Student: The target is the DNA/RNA-binding protein Alba from Candidatus Woesearchaeota: MQGNLFVGTKPVMNYVTGLVMQLTTKGATTVTVKARGKFISKAVDIAEVATKRFLQGQAKISDITTNSESFKNADGKDVTVSTITITVSKI

The starting binder is an antibody Fv: VH: QVQLVQSGAEVKKPGASVKVSCKASGYNSLNYDMEWVRQAPRQGLEWMGEITFNKGTTRLNQKFKDRVTMTRDTSTSTVYMELSSLRSEDTAVYYCARSGFIGAFDYWGQGTLVTVSS VL: DIVMTQTPLSLSVTPGQPASISCRSSQSLDYFDVTDNIYWYLHKPGQPPQLLIYETSNRYSGVPDRFSGSGSGTDFTLKISRVEAEDVGVYYCMQTEFTPYTFGGGTKVEIK

Folding the sequences together gives this model.
């Protein structure tokens, strides 16, 4: 079982708790933490707090992939948004 | 224009394999994942798995893990799904669908009918 | 696997009247208000499925505002404020919080 976590406006600790519960109580072997734009730094914080403070020795950040997504806005201009996917895996 | 074009319908005998292709165009396929979903006659939708175009990494529905192989060819922007040891209950329409960071399957292929019969 | 149970199995709706479709998950999909993993699709006859709602409540581009999604925990709802002839088809909810991703059994909407 593998989980997903999409980062938005909720407090960091809500996402940390969700990530920890997915890896422990729900038994996921990996969870991807996904964010774009202004939420990228928050996704890194979530993954680091979960692995270094709550799951020390039990889970690790196993992959980090960055990418970009482009689309035209309502004015016809090209808009590019950076994205991150952080994979957190049980050891 | 985002477009996903699948290979044509197939008729197979039990025990054979089928390989369905899905060619992507109109976007940078390296930035997106490809999902495979099937629908048997008078049944709902069933997720089979996903593959990342970038790395070729898969997440598979464990129901199919030993019978399904997903691969991609980044030079042609094409994903392949191969289902082996076919049985009559594998008769279905097989769809590819694009997914991105919102987790949604926002563009779907036209579907490929696979019929497994004696 | 997370089982997604849709009700009703079918609806016959007079044009212009509202419709409501329920989707229930076998496990909570909301851990401390993290509820963004429910998606709704419409499968019209002769077409592939099309995305209506992503992340529980967000309308996909080009989807009319008569469609709305809501829910949390185990209970999720798709509402159509005024059903139109073009809305005929089978509606599916889907969860992507855990693999395998799972769809509801579908709700057929017809015009009467």
């Amino acid at each position: 079982m593998q989980g997903n976590l999409f980062v938005g406006t909720k407090p960091v600790m809500n996402y940390v708790t969700g990530l920890v519960m997915q890896l422990t109580t729900k038994g996921a072997t990996t969870v991807t933490v996904k964010a774009r734009g202004k939420f990228i730094s928050k996704a890194v914080d979530i993954a680091e707090v979960a692995t270094k403070r709550f799951l020390q020795g039990q889970a690790k950040i196993s992959d980090i992939t960055t990418n970009s997504e482009s689309f035209k806005n309502a004015d016809g201009k090209d808009v590019t948004v950076s994205t991150i996917t952080i994979t957190v895996s049980k050891i | 224009q985002v477009q996903l074009v699948q290979s044509g319908a197939e008729v197979k005998k039990p025990g054979a394999s089928v390989k369905v292709s899905c060619k992507a165009s109109g976007y940078n396929s390296l930035n997106y994942d490809m999902e495979w979903v099937r629908q048997a006659p008078r049944q709902g939708l069933e997720w089979m798995g996903e593959i990342t175009f970038n790395k070729g990494t898969t997440r598979l529905n464990q129901k199919f893990k030993d019978r399904v192989t997903m691969t991609r060819d980044t030079s042609t922007s094409t994903v392949y799904m191969e289902l082996s040891s076919l049985r009559s209950e594998d008769t279905a329409v097989y769809y590819c669908a694009r997914s991105g960071f919102i987790g949604a399957f926002d563009y779907w292929g036209q579907g490929t009918l696979v019929t497994v019969s004696s | 696997d997370i089982v997604m149970t849709q009700t009703p199995l079918s609806l016959s709706v007079t044009p212009g009247q509202p419709a409501s479709i329920s989707c229930r998950s076998s496990q909570s999909l909301d851990y401390f208000d993290v509820t963004d993993n429910i998606y709704w699709y419409l499968h019209k006859p002769g077409q592939p499925p099309q995305l209506l709602i992503y992340e529980t409540s967000n309308r996909y581009s080009g989807v009319p505002d008569r469609f709305s999604g809501s829910g949390s925990g185990t209970d999720f709802t798709l509402k159509i404020s005024r059903v139109e002839a073009e809305d005929v088809g089978v509606y599916y909810c889907m969860q992507t919080e855990f693999t395998p991703y799972t769809f509801g059994g579908g709700t057929k909407v017809e015009i009467k």

Numbering sequentially along each chain, where is the site?

Tutor: The light-chain loops meet the target's first residues, M1 to F6, along with K10 and the helix face from N14 to K26. The heavy-chain loops also reach target Q2 to N4, and cover strand residues including K34, D63, N67 and T83. All structures and binding effects here are computed predictions, not laboratory measurements.

Student: With the starting design as the reference, is binding gained or reduced with light-chain Y31R?

Tutor: Reduced, by prediction. The tyrosine rests against target G18, M21 and K26, whereas arginine finds no lasting contact. A positive side chain probably suits this partly nonpolar patch beside a lysine poorly.

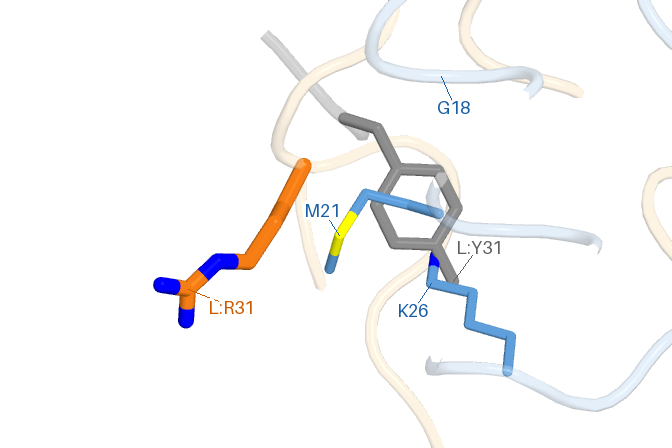
Light-chain Y31R with target G18, M21 and K26, showing the old side chain in gray, the new in orange and the target in blue. Here and below, any dashes link polar atoms that lie close in one sampled model; some don't hold up in repeat predictions, and the text doesn't count them.

Student: Tag the design combining heavy-chain K55L and light-chain D33E/V34M: better, worse or tie.

Tutor: Far worse, as modelled. In the reference, heavy-chain K55 forms a salt bridge with target D63 and a hydrogen bond with T65. The light-chain D33 backbone bonds to target K10, and light-chain V34 touches target Y15. The variant cannot be placed reliably. Losing the salt bridge may matter, but no change is isolated.

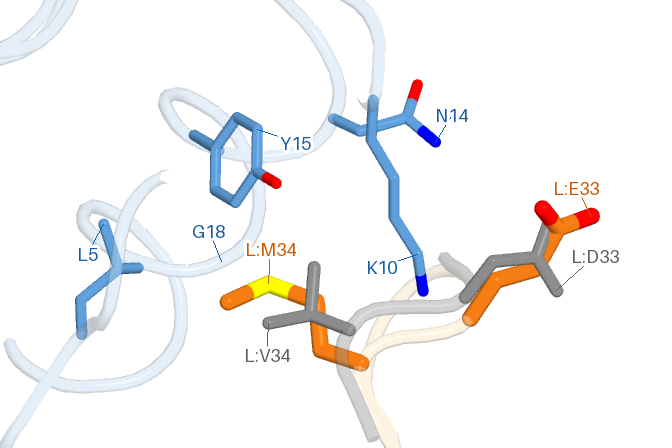
Light-chain D33E/V34M with target K10, N14 and Y15.

Student: Does the light-chain T99W design lose affinity?

Tutor: Yes, a large loss is predicted. Threonine lies against target Q2 and hydrogen-bonds to its backbone. Tryptophan leaves the binding arrangement uncertain, perhaps because its bulk disrupts this close backbone pairing.

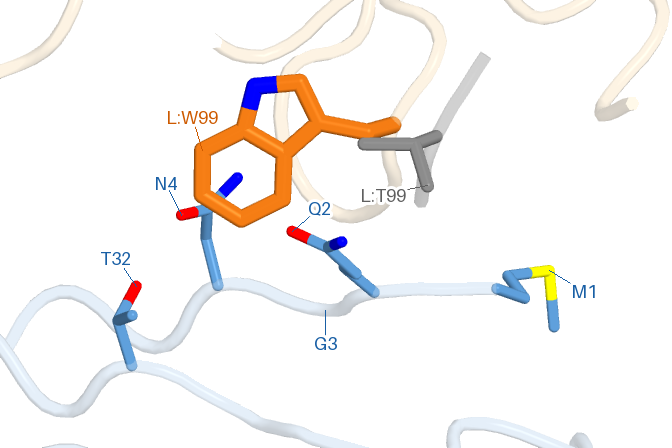
Light-chain T99W with target Q2, G3 and N4.

Student: Would light-chain F98Q hurt binding?

Tutor: No real effect is expected, so the reference stays. Phenylalanine touches target M1, G3, Q22 and K26, while glutamine keeps only M1. The contacts don't explain why that costs so little.

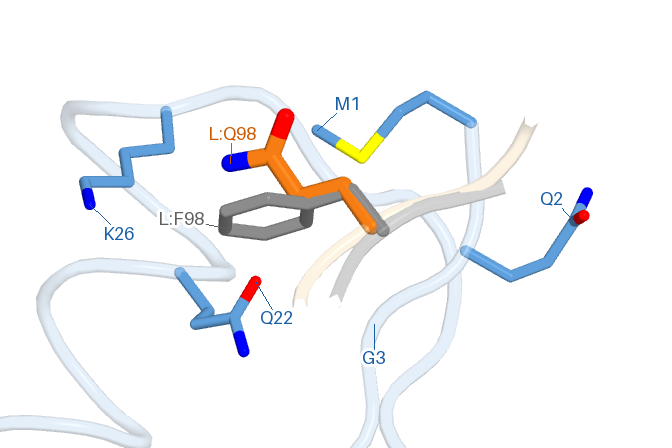
Light-chain F98Q with target M1, G3, Q22 and K26.

Student: Would the antibody bind better or worse after heavy-chain R59N?

Tutor: Worse, the prediction says. Arginine lies against target Q2 and hydrogen-bonds to N4 and the G3 backbone. Asparagine only grazes Q2, and seems too short to make those bonds.

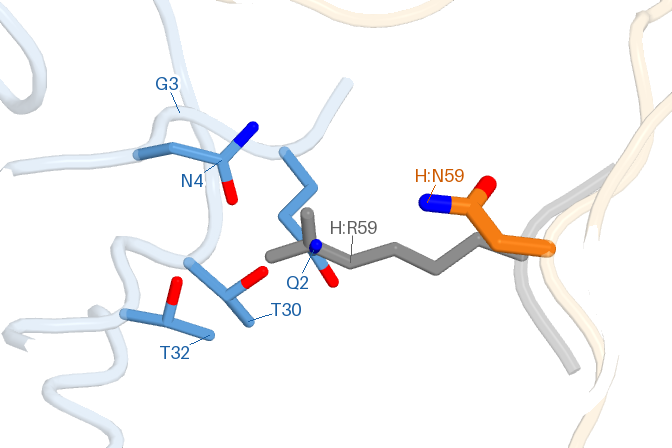
Heavy-chain R59N with target Q2, G3 and N4.

Student: Is binding gained or reduced with light-chain Y31F?

Tutor: Neither; predicted binding is about unchanged. Phenylalanine keeps the contact with target K26, though not G18 or M21. Given how arginine fares here, the ring seems to matter more than the hydroxyl.

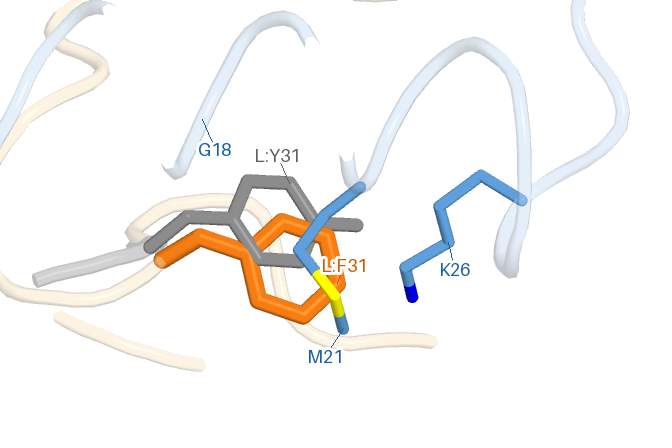
Light-chain Y31F with target G18, M21 and K26.

Student: Better, worse or tie for heavy-chain R59K with light-chain F32S/T96S?

Tutor: Worse, as computed. Heavy-chain K59 still reaches target Q2 and N4 but misses the bond to G3. Light-chain S32 touches target N14 and T17 but lacks the ring's contact with M21, while light-chain S96 retains the backbone bond to target N4. Any of the changes could contribute.

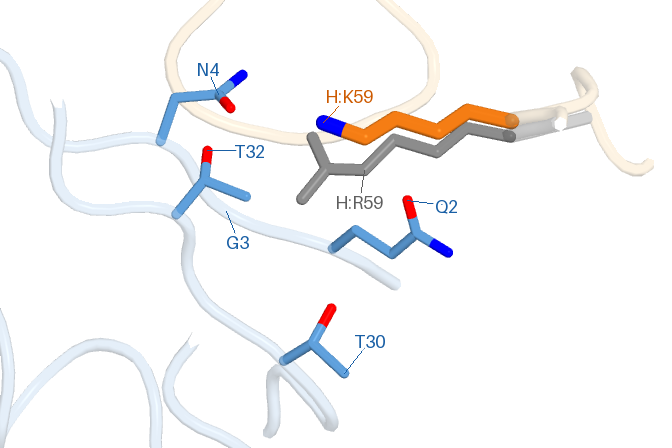
Heavy-chain R59K with target Q2, G3 and N4.

Student: Does the light-chain N37W design lose affinity?

Tutor: No, predicted affinity is preserved. Tryptophan touches target F6, as asparagine does, and adds a hydrogen bond to the N4 backbone. There appears to be room for a large ring, though this one brings no clear benefit.

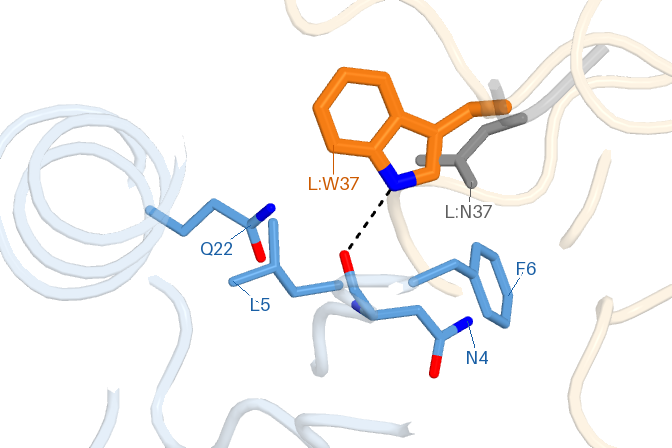
Light-chain N37W with target N4, L5 and F6.

Student: Would light-chain Q27K hurt how the antibody sticks?

Tutor: Yes, it's predicted to hurt. Glutamine hydrogen-bonds to target K26, while lysine merely brushes M1 and K26. Replacing a hydrogen-bond acceptor with a like charge is the likely problem.

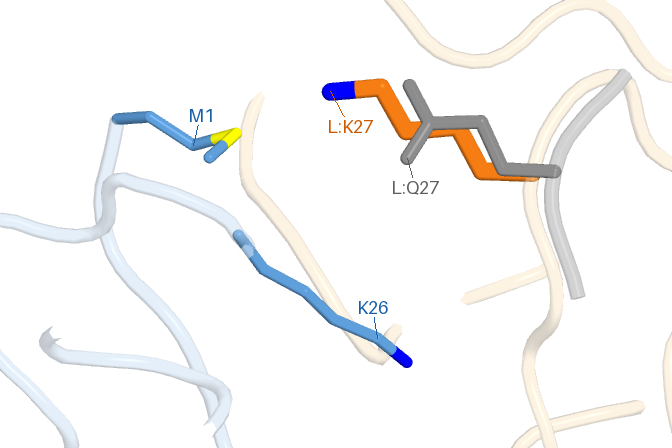
Light-chain Q27K with target M1 and K26.

Student: Would binding be better or worse after heavy-chain L30Q?

Tutor: Neither, it's expected to be similar. Both side chains only skim target N67, so polarity probably matters little at this edge.

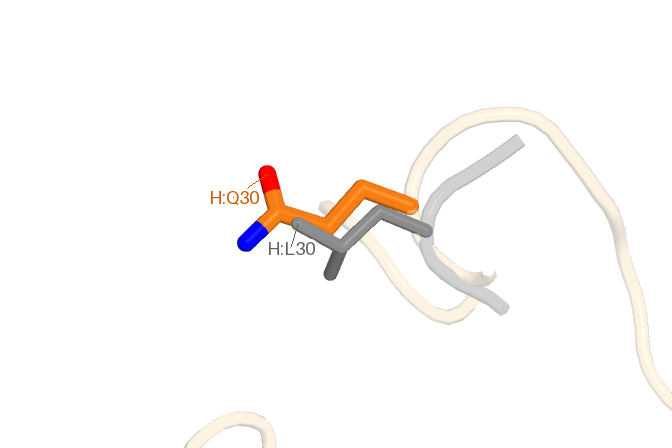
Heavy-chain L30Q, with no target residue near enough to draw.

Student: Is binding gained or reduced with light-chain Y101T?

Tutor: Greatly reduced, by prediction. Tyrosine hydrogen-bonds to target N4. Threonine is probably too short to reach it, although there is no dependable structure of this complex to check.

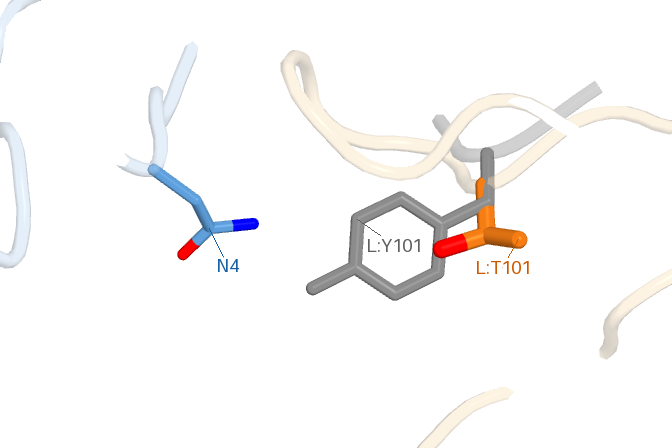
Light-chain Y101T with target N4.

Student: Tag light-chain D36N/N37F/F98L: better, worse or tie.

Tutor: Far better, as modelled, and it becomes the reference. Light-chain N36 hydrogen-bonds to the backbone of target F6, where aspartate has no stable contact; an amide can donate a bond that a carboxylate cannot. Light-chain F37 covers target L5 as well as F6, a good nonpolar match. Light-chain L98 keeps target M1, Q22 and K26. The changes arrive together, so none takes the credit alone.

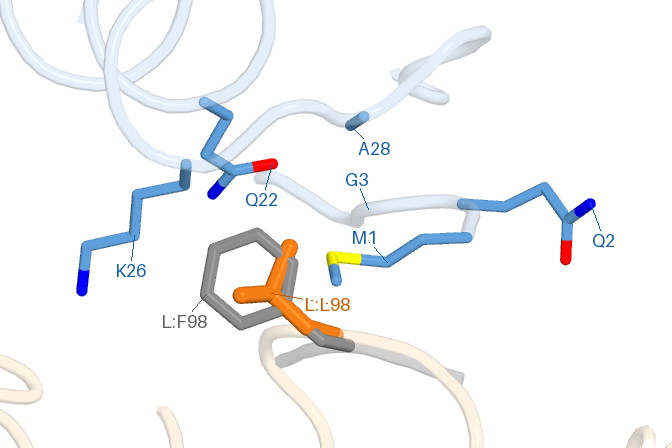
Light-chain F98L with target M1, Q22 and K26.

Student: Does adding light-chain T96N to that reference lose affinity?

Tutor: No, it gains predicted affinity, and the change carries forward. Both residues touch target F6 and bond to N4 through their own backbone, so the contacts leave the gain unexplained.

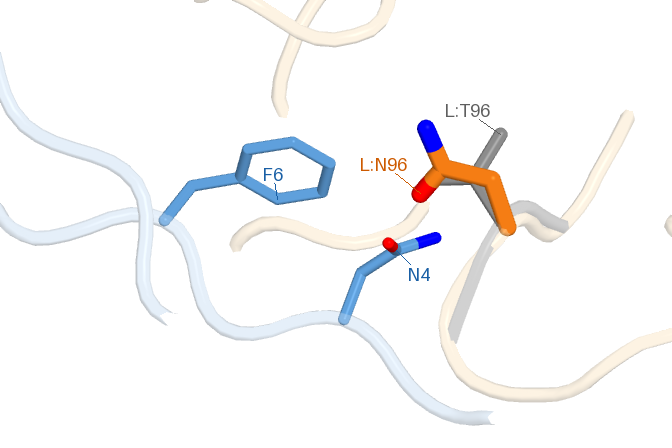
Light-chain T96N with target N4 and F6.

Student: Would light-chain E55L hurt binding?

Tutor: Yes, it's predicted to hurt badly. Leucine settles against target F6, which glutamate hardly reaches, but the salt bridge between heavy-chain D33 and target K34 disappears. The glutamate may support the surrounding polar arrangement, though the cause is uncertain.

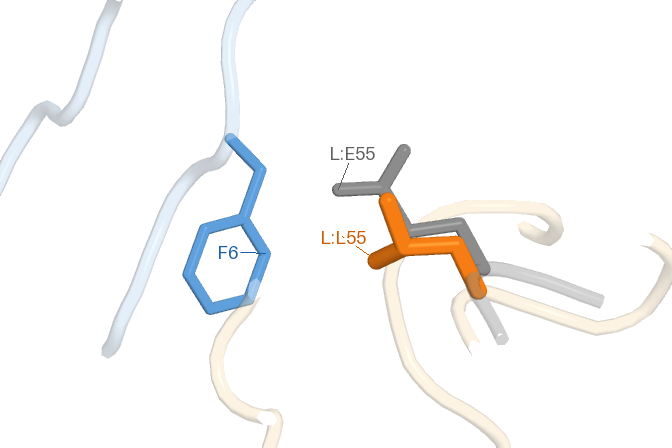
Light-chain E55L with target F6.

Student: Would the antibody bind better or worse after heavy-chain N31Y?

Tutor: Neither, the prediction is similar. Asparagine touches target N67 and hydrogen-bonds to the S68 backbone, while tyrosine leans on both without that bond. The exchange may roughly balance.

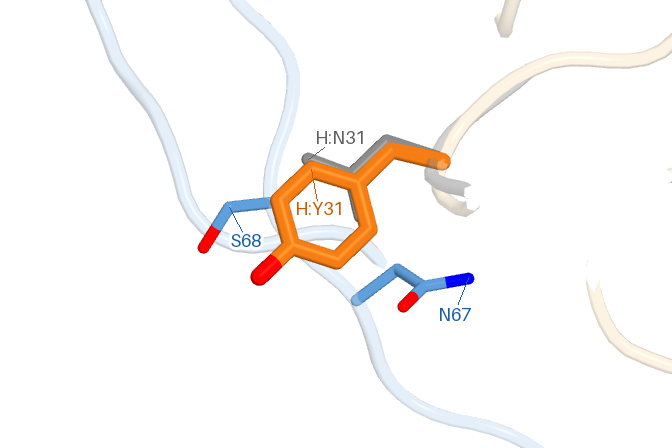
Heavy-chain N31Y with target N67 and S68.

Student: Is binding gained or reduced with light-chain S28G?

Tutor: Neither; computed binding is about the same. The hydrogen bond to target K26 comes from the backbone, so glycine makes it too.

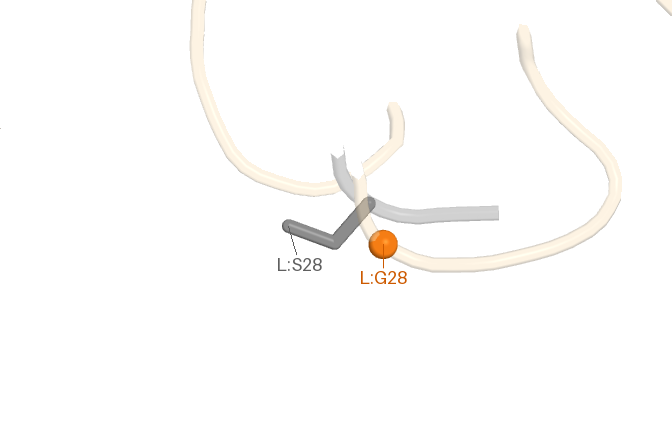
Light-chain S28G, with no target residue near enough to draw.

Student: Better, worse or tie for heavy-chain F101V?

Tutor: Better, by prediction, making this the reference. Valine keeps the contacts with target K34 and T83, adds R36, and bonds to E69 through its backbone. Heavy-chain I102 now meets target R36 too, suggesting that the smaller side chain lets the loop sit closer. The salt bridge from heavy-chain D33 to target K34 is lost here as well, so its loss alone is unlikely to explain the light-chain E55L result.

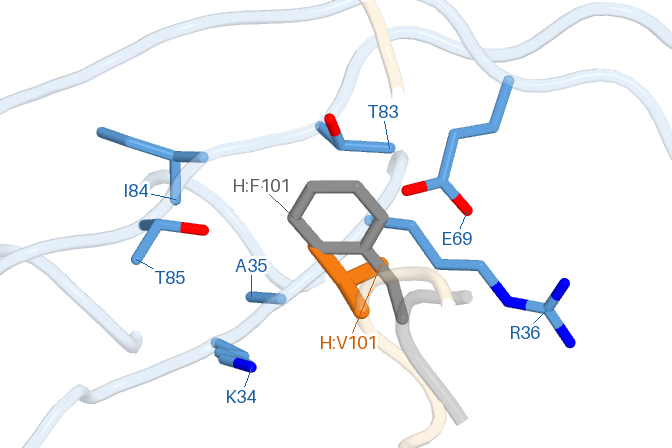
Heavy-chain F101V with target K34, R36, E69 and T83.

Student: Which design is best overall?

Tutor: The one carrying heavy-chain F101V and light-chain D36N/N37F/T96N/F98L. Its interface is modelled with confidence, and it is predicted to bind far better than the start: VH: QVQLVQSGAEVKKPGASVKVSCKASGYNSLNYDMEWVRQAPRQGLEWMGEITFNKGTTRLNQKFKDRVTMTRDTSTSTVYMELSSLRSEDTAVYYCARSGVIGAFDYWGQGTLVTVSS VL: DIVMTQTPLSLSVTPGQPASISCRSSQSLDYFDVTNFIYWYLHKPGQPPQLLIYETSNRYSGVPDRFSGSGSGTDFTLKISRVEAEDVGVYYCMQNELTPYTFGGGTKVEIK

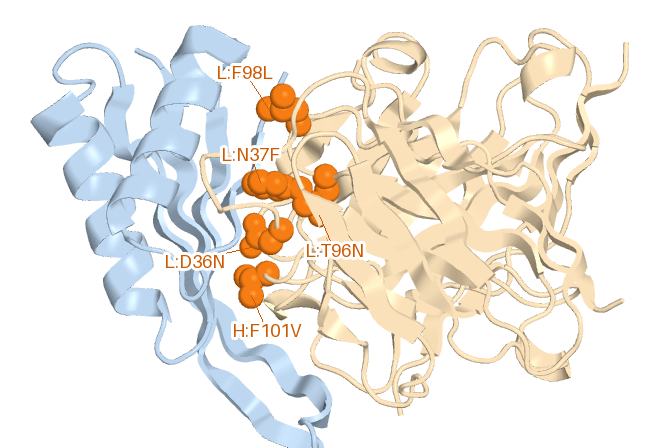
The final complex, with the target in pale blue, the binder in pale orange and side chains that differ from the start as orange spheres.

Student: What does this target want from a binder?

Tutor: The predictions favor hydrogen bonds along target Q2 to F6, with nonpolar cover beside them. That means a long donor at heavy-chain R59, compact light-chain T99, far-reaching light-chain Y101 and asparagine at light-chain 96. Light-chain N36, F37 and L98 are favored as a set.

At the target helix, they favor an aromatic ring at light-chain 31 and a neutral acceptor, light-chain Q27, facing target K26. Near target K34 and R36, valine is preferred to phenylalanine at heavy-chain 101. Heavy-chain 30 and 31 and light-chain 28 and 98 tolerate the changes tried.

They argue against positive charges beside target K26, shortening the side chains that reach target N4, great bulk at light-chain 99, and trading light-chain E55 for leucine. Keeping heavy-chain K55 paired with target D63 also looks prudent, though that evidence comes only from a combined change.